Substitutions in a Helical Minibinder Against a BadM/Rrf2 Family Transcriptional Regulator

The target was a bacterial BadM/Rrf2 family transcriptional regulator, modelled with the sequence: MRLSLFSDYSLRVLMFAALKGESFSLSEVAEAYAISRHHLVKVVNYLAKLGYLETRRGRGGGIALGMPAEDIRIGMVVRRTEDTPFIVECFDKQHNTCPINGSCRLKGALAQAVNAFYETLDCHTLRDLVAGSAGADMRVTLLSQ

The starting minibinder, which served as the first template, had the sequence: SEAEIYRRFNRRMDELEQALEEFEAAARRRYGGEEAQALIDEFDADLLEKFMAAVEEFEREMQ

Modelled complex:
């Protein structure tokens, strides 16, 4: 199983925003992660539409968290940034060609696994991810420029 | 066509990135580290609106 690049980058930008604690530029986060501005601008635009980020022009402007880090559930971020939970054809009702779909116990087991994945992530907030000594180490790595 | 939409989007993004890179280079030639970085950060923040507008136009055209 693999998260999309869009979800991965979304989580990275949110962690950067929480670690920074103030506004930052698109260039700052791009350089910190060695990710092109091309990819990150799409992420910032989408997260701003969802309210996870806010953006401002002018002096002191840029990108910042749009809500408290403790209110950002990681599983919810992933749900909103992943295109689909379709790890198998049978979750895609429009394109499912499986002849046993109505009675498939594998589908039930996989649905439970997907749910547990998101429930596990929702045990963590963005604040949790950047707290403690791990957060201090990440600050040094990402913000020491 | 979709191909033309992608080409316009990528060209606009490249133009904005080039403008930022040129501004960064000029600022670092003329100012000290902290002062140059403050000017670069402000310019980046002002360009962000244009970056996001390019994305929104791309999304609109792709619908």
């Amino acid at each position: 199983m693999r998260l999309s690049l869009f979800s991965d980058y979304s989580l990275r930008v949110l962690m950067f925003a929480a670690l920074k604690g103030e506004s930052f530029s698109l260039s700052e986060v791009a350089e910190a992660y060695a990710i092109s501005r091309h990819h990150l601008v799409k992420v910032v635009n989408y997260l701003a539409k969802l309210g996870y980020l806010e953006t401002r022009r002018g002096r002191g402007g840029g990108i910042a968290l749009g809500m408290p880090a403790e209110d950002i559930r990681i599983g919810m971020v992933v749900r909103r940034t992943e295109d689909t939970p379709f790890i198998v054809e049978c979750f895609d009702k429009q394109h499912n060609t499986c002849p046993i779909n109505g009675s498939c116990r594998l589908k039930g087991a996989l649905a439970q696994a997907v749910n547990a994945f998101y429930e596990t992530l929702d045990c963590h907030t963005l604040r949790d991810l950047v707290a403690g000594s791990a957060g201090a180490d990440m600050r040094v790595t990402l913000l020491s420029q | 066509s979709e191909a033309e939409i992608y080409r316009r989007f990528n060209r606009r993004m490249d133009e904005l990135e080039q403008a930022l890179e040129e501004f960064e280079a000029a600022a670092r030639r003329r100012y000290g580290g902290e002062e140059a970085q403050a000017l670069i950060d402000e310019f980046d923040a002002d360009l962000l609106e244009k970056f996001m507008a390019a994305v929104e136009e791309f999304e609109r055209e792709m619908q």

All structures and effects on binding described here came from computational prediction, not from laboratory experiments.

(1) The binder substitution Glu42→Ala shortened a second-helix side chain that lay against target loop residues Gly58 and Arg59. It left the predicted hold on the target about as it was, and the template was kept. Ala42 made no stable contact, while binder Glu17 gained a salt bridge to target Arg37. The glutamate's packing at position 42 therefore appeared dispensable.

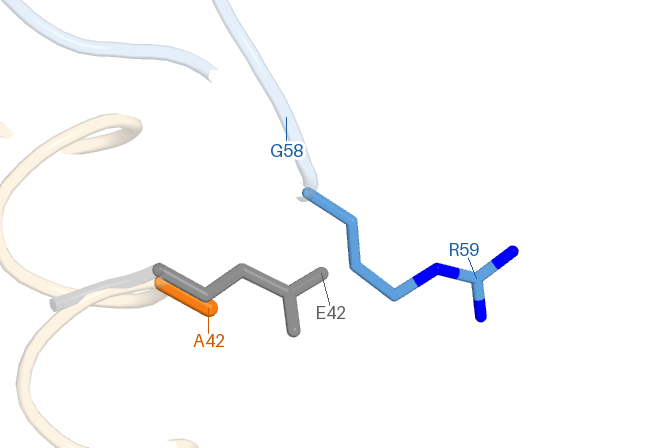
Glu42→Ala beside target Gly58 and Arg59, with the old side chain in gray, the new one in orange and target residues in blue. Only one of the repeated predictions is pictured each time, with dashes for its possible hydrogen bonds; the text goes by what most predictions agree on, which may be fewer bonds.

(2) Ala45→Trp enlarged a binder residue that rested on target Gly61. It was a predicted loss for binding and was discarded. The mutant could not be placed reliably on the target, probably because an indole ring was too bulky where the helix approached the glycine-rich loop.

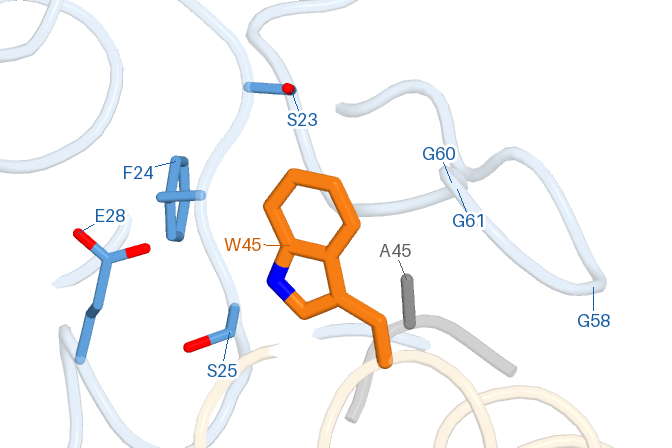
Ala45→Trp near target Phe24, Ser25, Gly58, Gly60 and Gly61.

(3) Asp44→Pro replaced a binder residue that touched target Ser25 and hydrogen-bonded to the Ser27 side chain and the backbone of Leu26 and Ser27. With this substitution, the modelled binder held the target less firmly, so the template stood. No dependable pose emerged. Proline could have both removed those bonds and distorted the binder's helix.

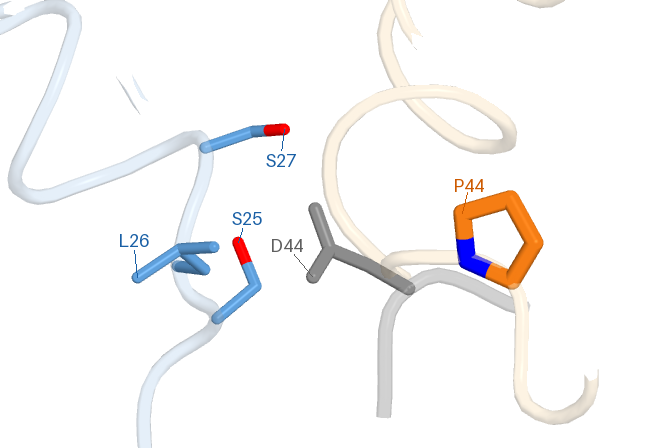
Asp44→Pro beside target Ser25, Leu26 and Ser27.

(4) Asn10→Pro altered a residue in the binder's first helix that only grazed target His38. Compared with the template, the mutant was predicted to bind more weakly and was dropped. Its placement was uncertain, but with so little contact to lose, helix disruption was the likelier cause.

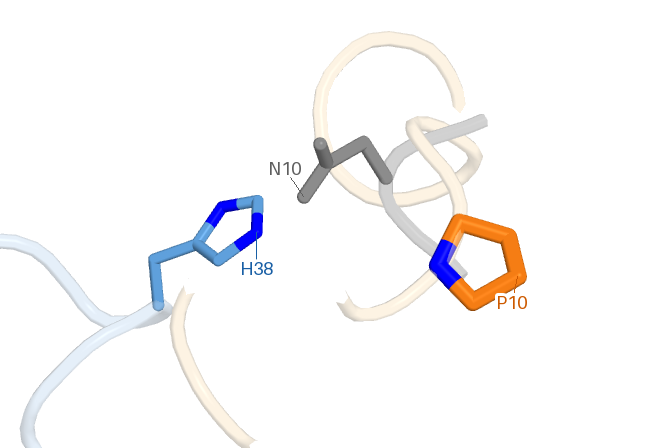
Asn10→Pro overlaid on the template's pose, near target His38.

(5) Glu42→Asp and Asp44→Met changed the binder residues facing target Gly58 and Arg59, and target Ser25 to Ser27, respectively. Engineered into the template, the pair loosened predicted binding and was not retained. The binding mode was unresolved. Methionine could not be expected to reproduce aspartate's hydrogen bonds, but this mutant did not separate the two effects.

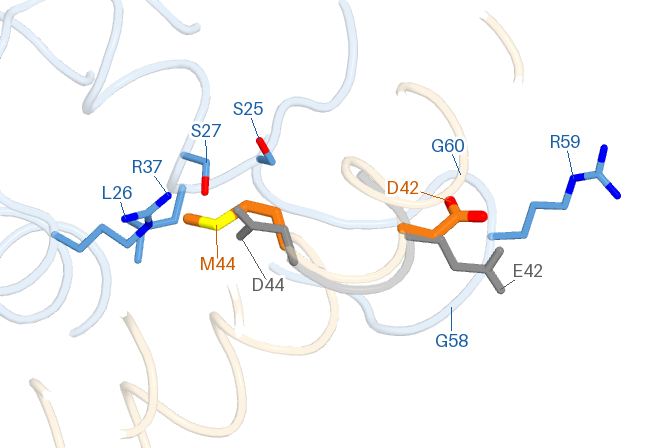
Glu42→Asp and Asp44→Met overlaid on the template's pose, near target Ser25 to Ser27, Arg37 and Gly58 to Gly60.

(6) Glu21→Leu removed a charge from a binder position with no lasting target contact. Following the substitution, the target was expected to be bound about as well as by the template, which was kept. Leu21 also found no partner, suggesting that hydrophobicity here offered little. Binder Glu42 gained a hydrogen bond to the backbone of target Arg59, without evident benefit.

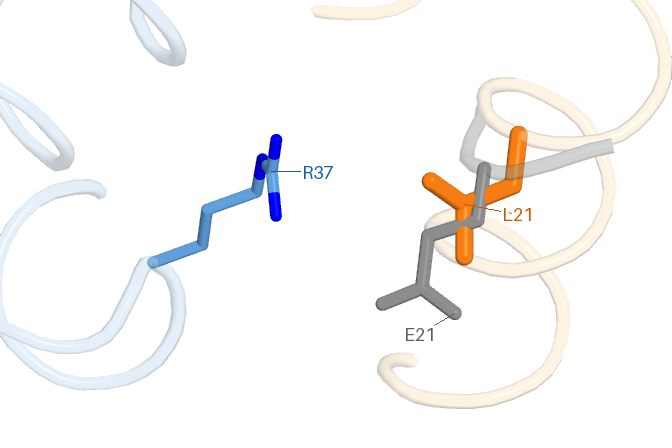
Glu21→Leu shown with target Arg37.

(7) Glu49→Gln neutralized a binder residue that packed against target Arg57 and formed a salt bridge with it. The substitution left the computed hold on the target tighter, and the mutant became the template. Gln49 still lay against Arg57 but exchanged the salt bridge for a hydrogen bond to Thr55, on a target strand. That bond may have been worth more than the ion pair, since an amide is easier to withdraw from water than a carboxylate.

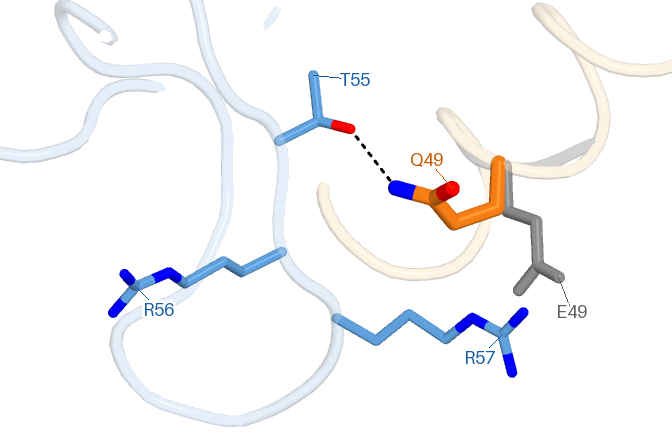
Glu49→Gln beside target Thr55, Arg56 and Arg57.

(8) Phe51→Pro and Met52→Gln replaced binder residues that packed against target Val41, and target Asn45 and Thr55, respectively. Together they were a large predicted loss for binding and were rejected. No reliable complex was obtained. A proline within the helix and reduced hydrophobic packing were both plausible causes.

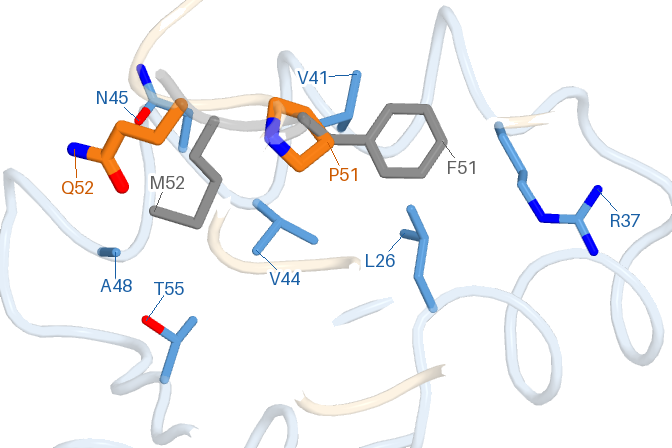
Phe51→Pro and Met52→Gln overlaid on the template's pose, near target Val41, Asn45 and Thr55.

(9) Asp41→Tyr changed a binder residue lacking stable contacts, while Met52→Ser shortened the side chain lying on target Asn45 and Thr55. With both, the binder was predicted to hold the target far less firmly, and neither was kept. The pose was again uncertain. Loss of Met52 was shared with the previous mutant, which hinted that its packing mattered without isolating it.

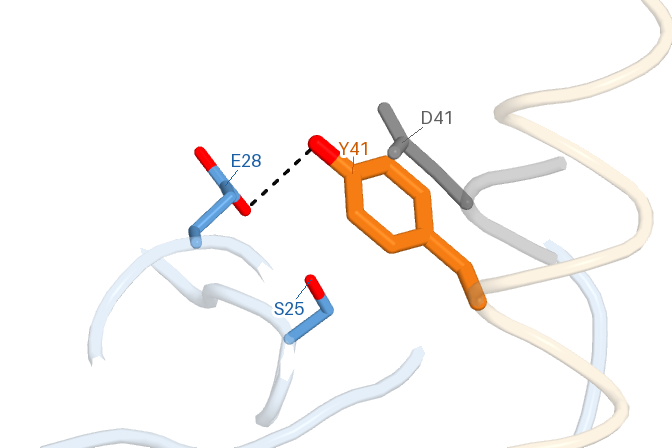
Asp41→Tyr near target Ser25 and Glu28.

(10) Asp41→Asn, at the same non-contacting binder position, accompanied Leu48→His, where leucine nestled against target Leu26, Thr55 and Ile63. Relative to the template, the mutant bound far more weakly in the prediction and was set aside. It had no well-defined pose. A polar imidazole probably suited this largely nonpolar patch poorly, although Asn41 may have contributed.

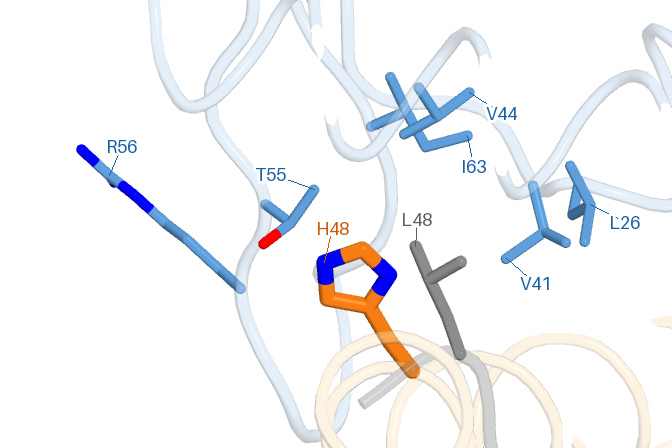
Leu48→His overlaid on the template's pose, among target Leu26, Val41, Val44, Thr55 and Ile63.

(11) Asp44→Leu replaced the binder's hydrogen-bonding partner for target Leu26 and Ser27, and Val55→Thr altered a residue touching target Val41, Lys42 and Asn45. Introduced into the template, they greatly loosened modelled binding and were discarded. Contacts could not be assigned. A nonpolar group at a polar site, a hydroxyl at a packing site, or both may have been responsible.

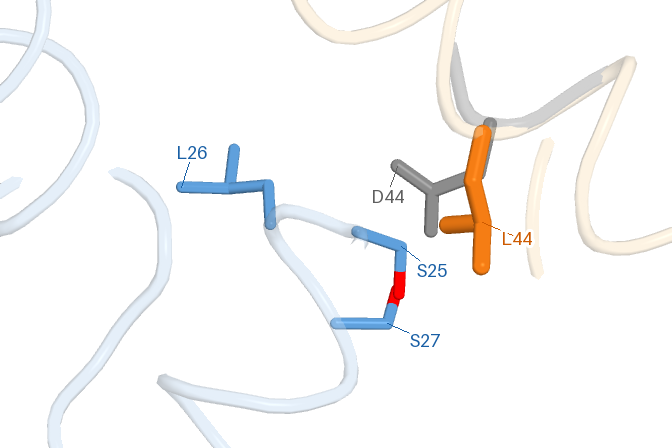
Asp44→Leu overlaid on the template's pose, beside target Ser25, Leu26 and Ser27.

(12) Glu42→Tyr put an aromatic ring where the binder met target Gly58 and Arg59. After this substitution, the target was expected to be bound less well, so the template remained. The mutant's position was poorly defined. Because alanine had been tolerated, crowding of the loop seemed likelier than a need for glutamate.

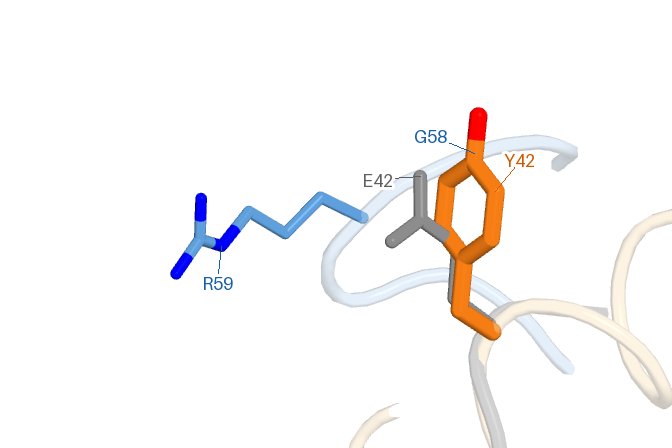
Glu42→Tyr beside target Gly58 and Arg59.

(13) Glu42→Asp, now alone, shortened the same binder side chain against target Gly58 and Arg59. It left the predicted hold looser and was not adopted. No trustworthy contacts were available to explain this, though aspartate favors helices less than glutamate or alanine and holds its charge nearer the backbone. The fifth mutant's loss thus could not be assigned to Met44.

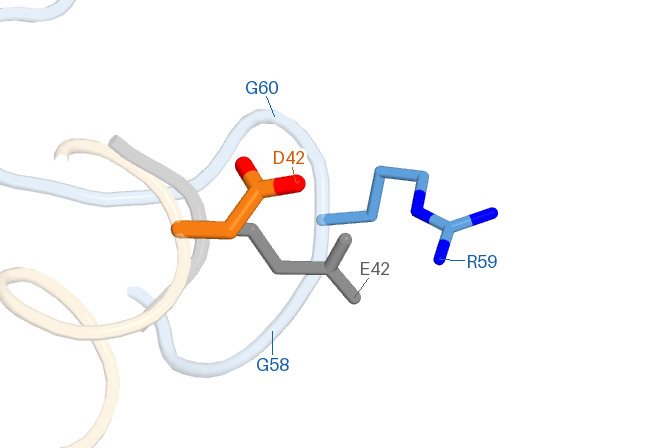
Glu42→Asp beside target Gly58, Arg59 and Gly60.

(14) Leu20→Tyr enlarged a binder residue that lightly brushed target Ser27 and Arg37, while Leu48→Ser shrank the one packed against target Leu26, Thr55 and Ile63. The combination was a large computed loss for binding and was rejected. No convincing pose resulted. As in the tenth mutant, lost packing by Leu48 was a likely but unisolated cause.

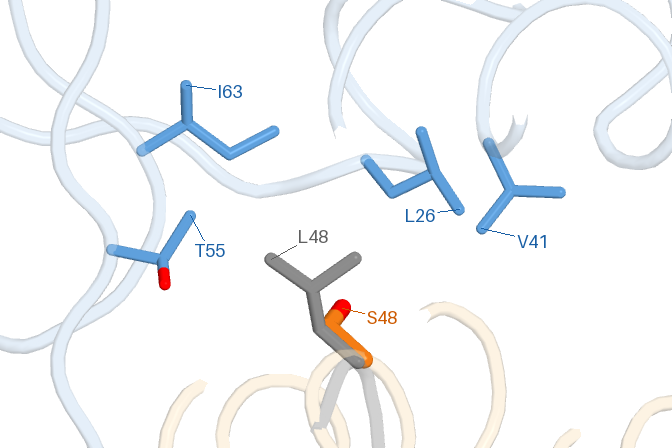
Leu48→Ser overlaid on the template's pose, among target Leu26, Val41, Thr55 and Ile63.

(15) Glu24→Arg was combined with Glu56→Asn. Binder Glu24 had no steady contact, though it lay near target Glu31 in the starting design; binder Glu56 hydrogen-bonded to target Asn45 and formed a salt bridge with target Lys49. With both substitutions, the modelled binder held the target far more firmly and became the template. Arg24 formed a salt bridge with Glu31, despite sitting near the positive target Arg37, and Asn56 hydrogen-bonded to both Asn45 and Lys49. Either better charge pairing or the amide's bonds could have accounted for the gain.

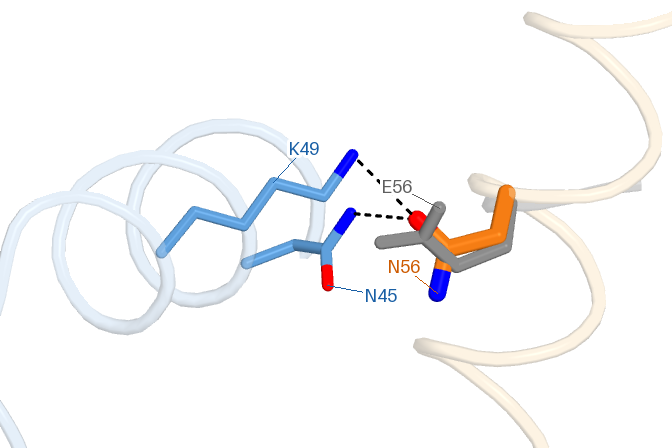
Glu56→Asn beside target Asn45 and Lys49.

(16) Phe51→Glu exchanged the binder's aromatic contact with target Val41 for an acidic side chain. Against the template, the mutant was predicted to bind far more tightly and replaced it. Glu51 still touched Val41 and added packing and a salt bridge with target Arg37. Binder Glu17 lost its salt bridge to Arg37, while binder Arg24 left the vicinity of that arginine and traded its bridge to target Glu31 for a hydrogen bond to target Ser27. Glutamate probably suited the site because its methylene groups preserved packing while its carboxylate met the arginine's charge.

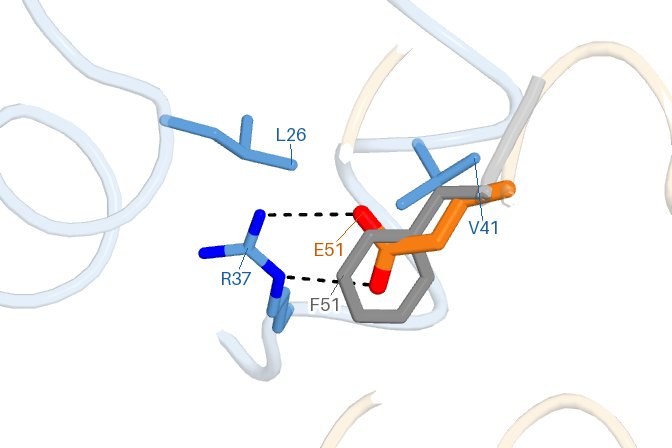
Phe51→Glu among target Leu26, Arg37 and Val41.

(17) Ala45→Asn placed an amide at the binder position resting on target Gly61. Built into the template, it roughly preserved predicted binding and was not carried forward. Asn45 touched target Arg57, Gly61 and Gly62 and hydrogen-bonded to the backbone of Gly58 and Gly61, but binder Asp44 lost its bond to the backbone of target Leu26. These changes may have offset one another.

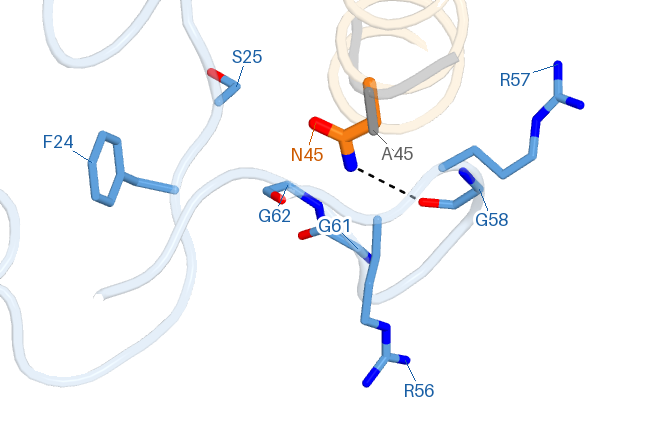
Ala45→Asn near target Arg57, Gly58, Gly61 and Gly62.

The best design was the sixteenth mutant, which carried Glu24→Arg, Glu49→Gln, Phe51→Glu and Glu56→Asn. It had a confidently modelled interface and was predicted to bind far better than the starting design. Its sequence was: SEAEIYRRFNRRMDELEQALEEFRAAARRRYGGEEAQALIDEFDADLLQKEMAAVNEFEREMQ

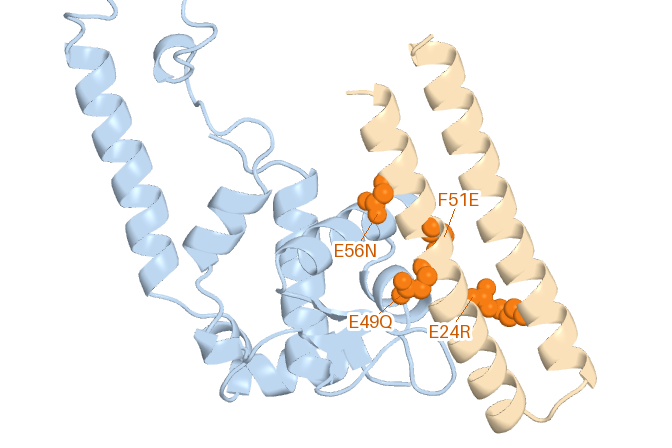
The final complex, with the target in pale blue, the binder in pale orange and side chains differing from the start as orange spheres.

Overall, the predictions favored an interface carried mainly by the binder's second helix. Its hydrophobic center comprised Leu48 against target Thr55 and Ile63, Met52 against target Asn45 and Thr55, and Val55 against target Lys42, although each was varied only in double mutants. Around it, they favored acidic side chains at 51, facing target Arg37, and at 44, bonding to target Leu26 and Ser27, with a neutral amide at 49 for target Thr55. Binder Arg24 and Asn56 were favored as a pair. They disfavored proline in either helix, aspartate or tyrosine at binder position 42, tryptophan at 45 beside the target's glycine-rich loop and, less certainly, polar replacements in the hydrophobic center or nonpolar ones at 44.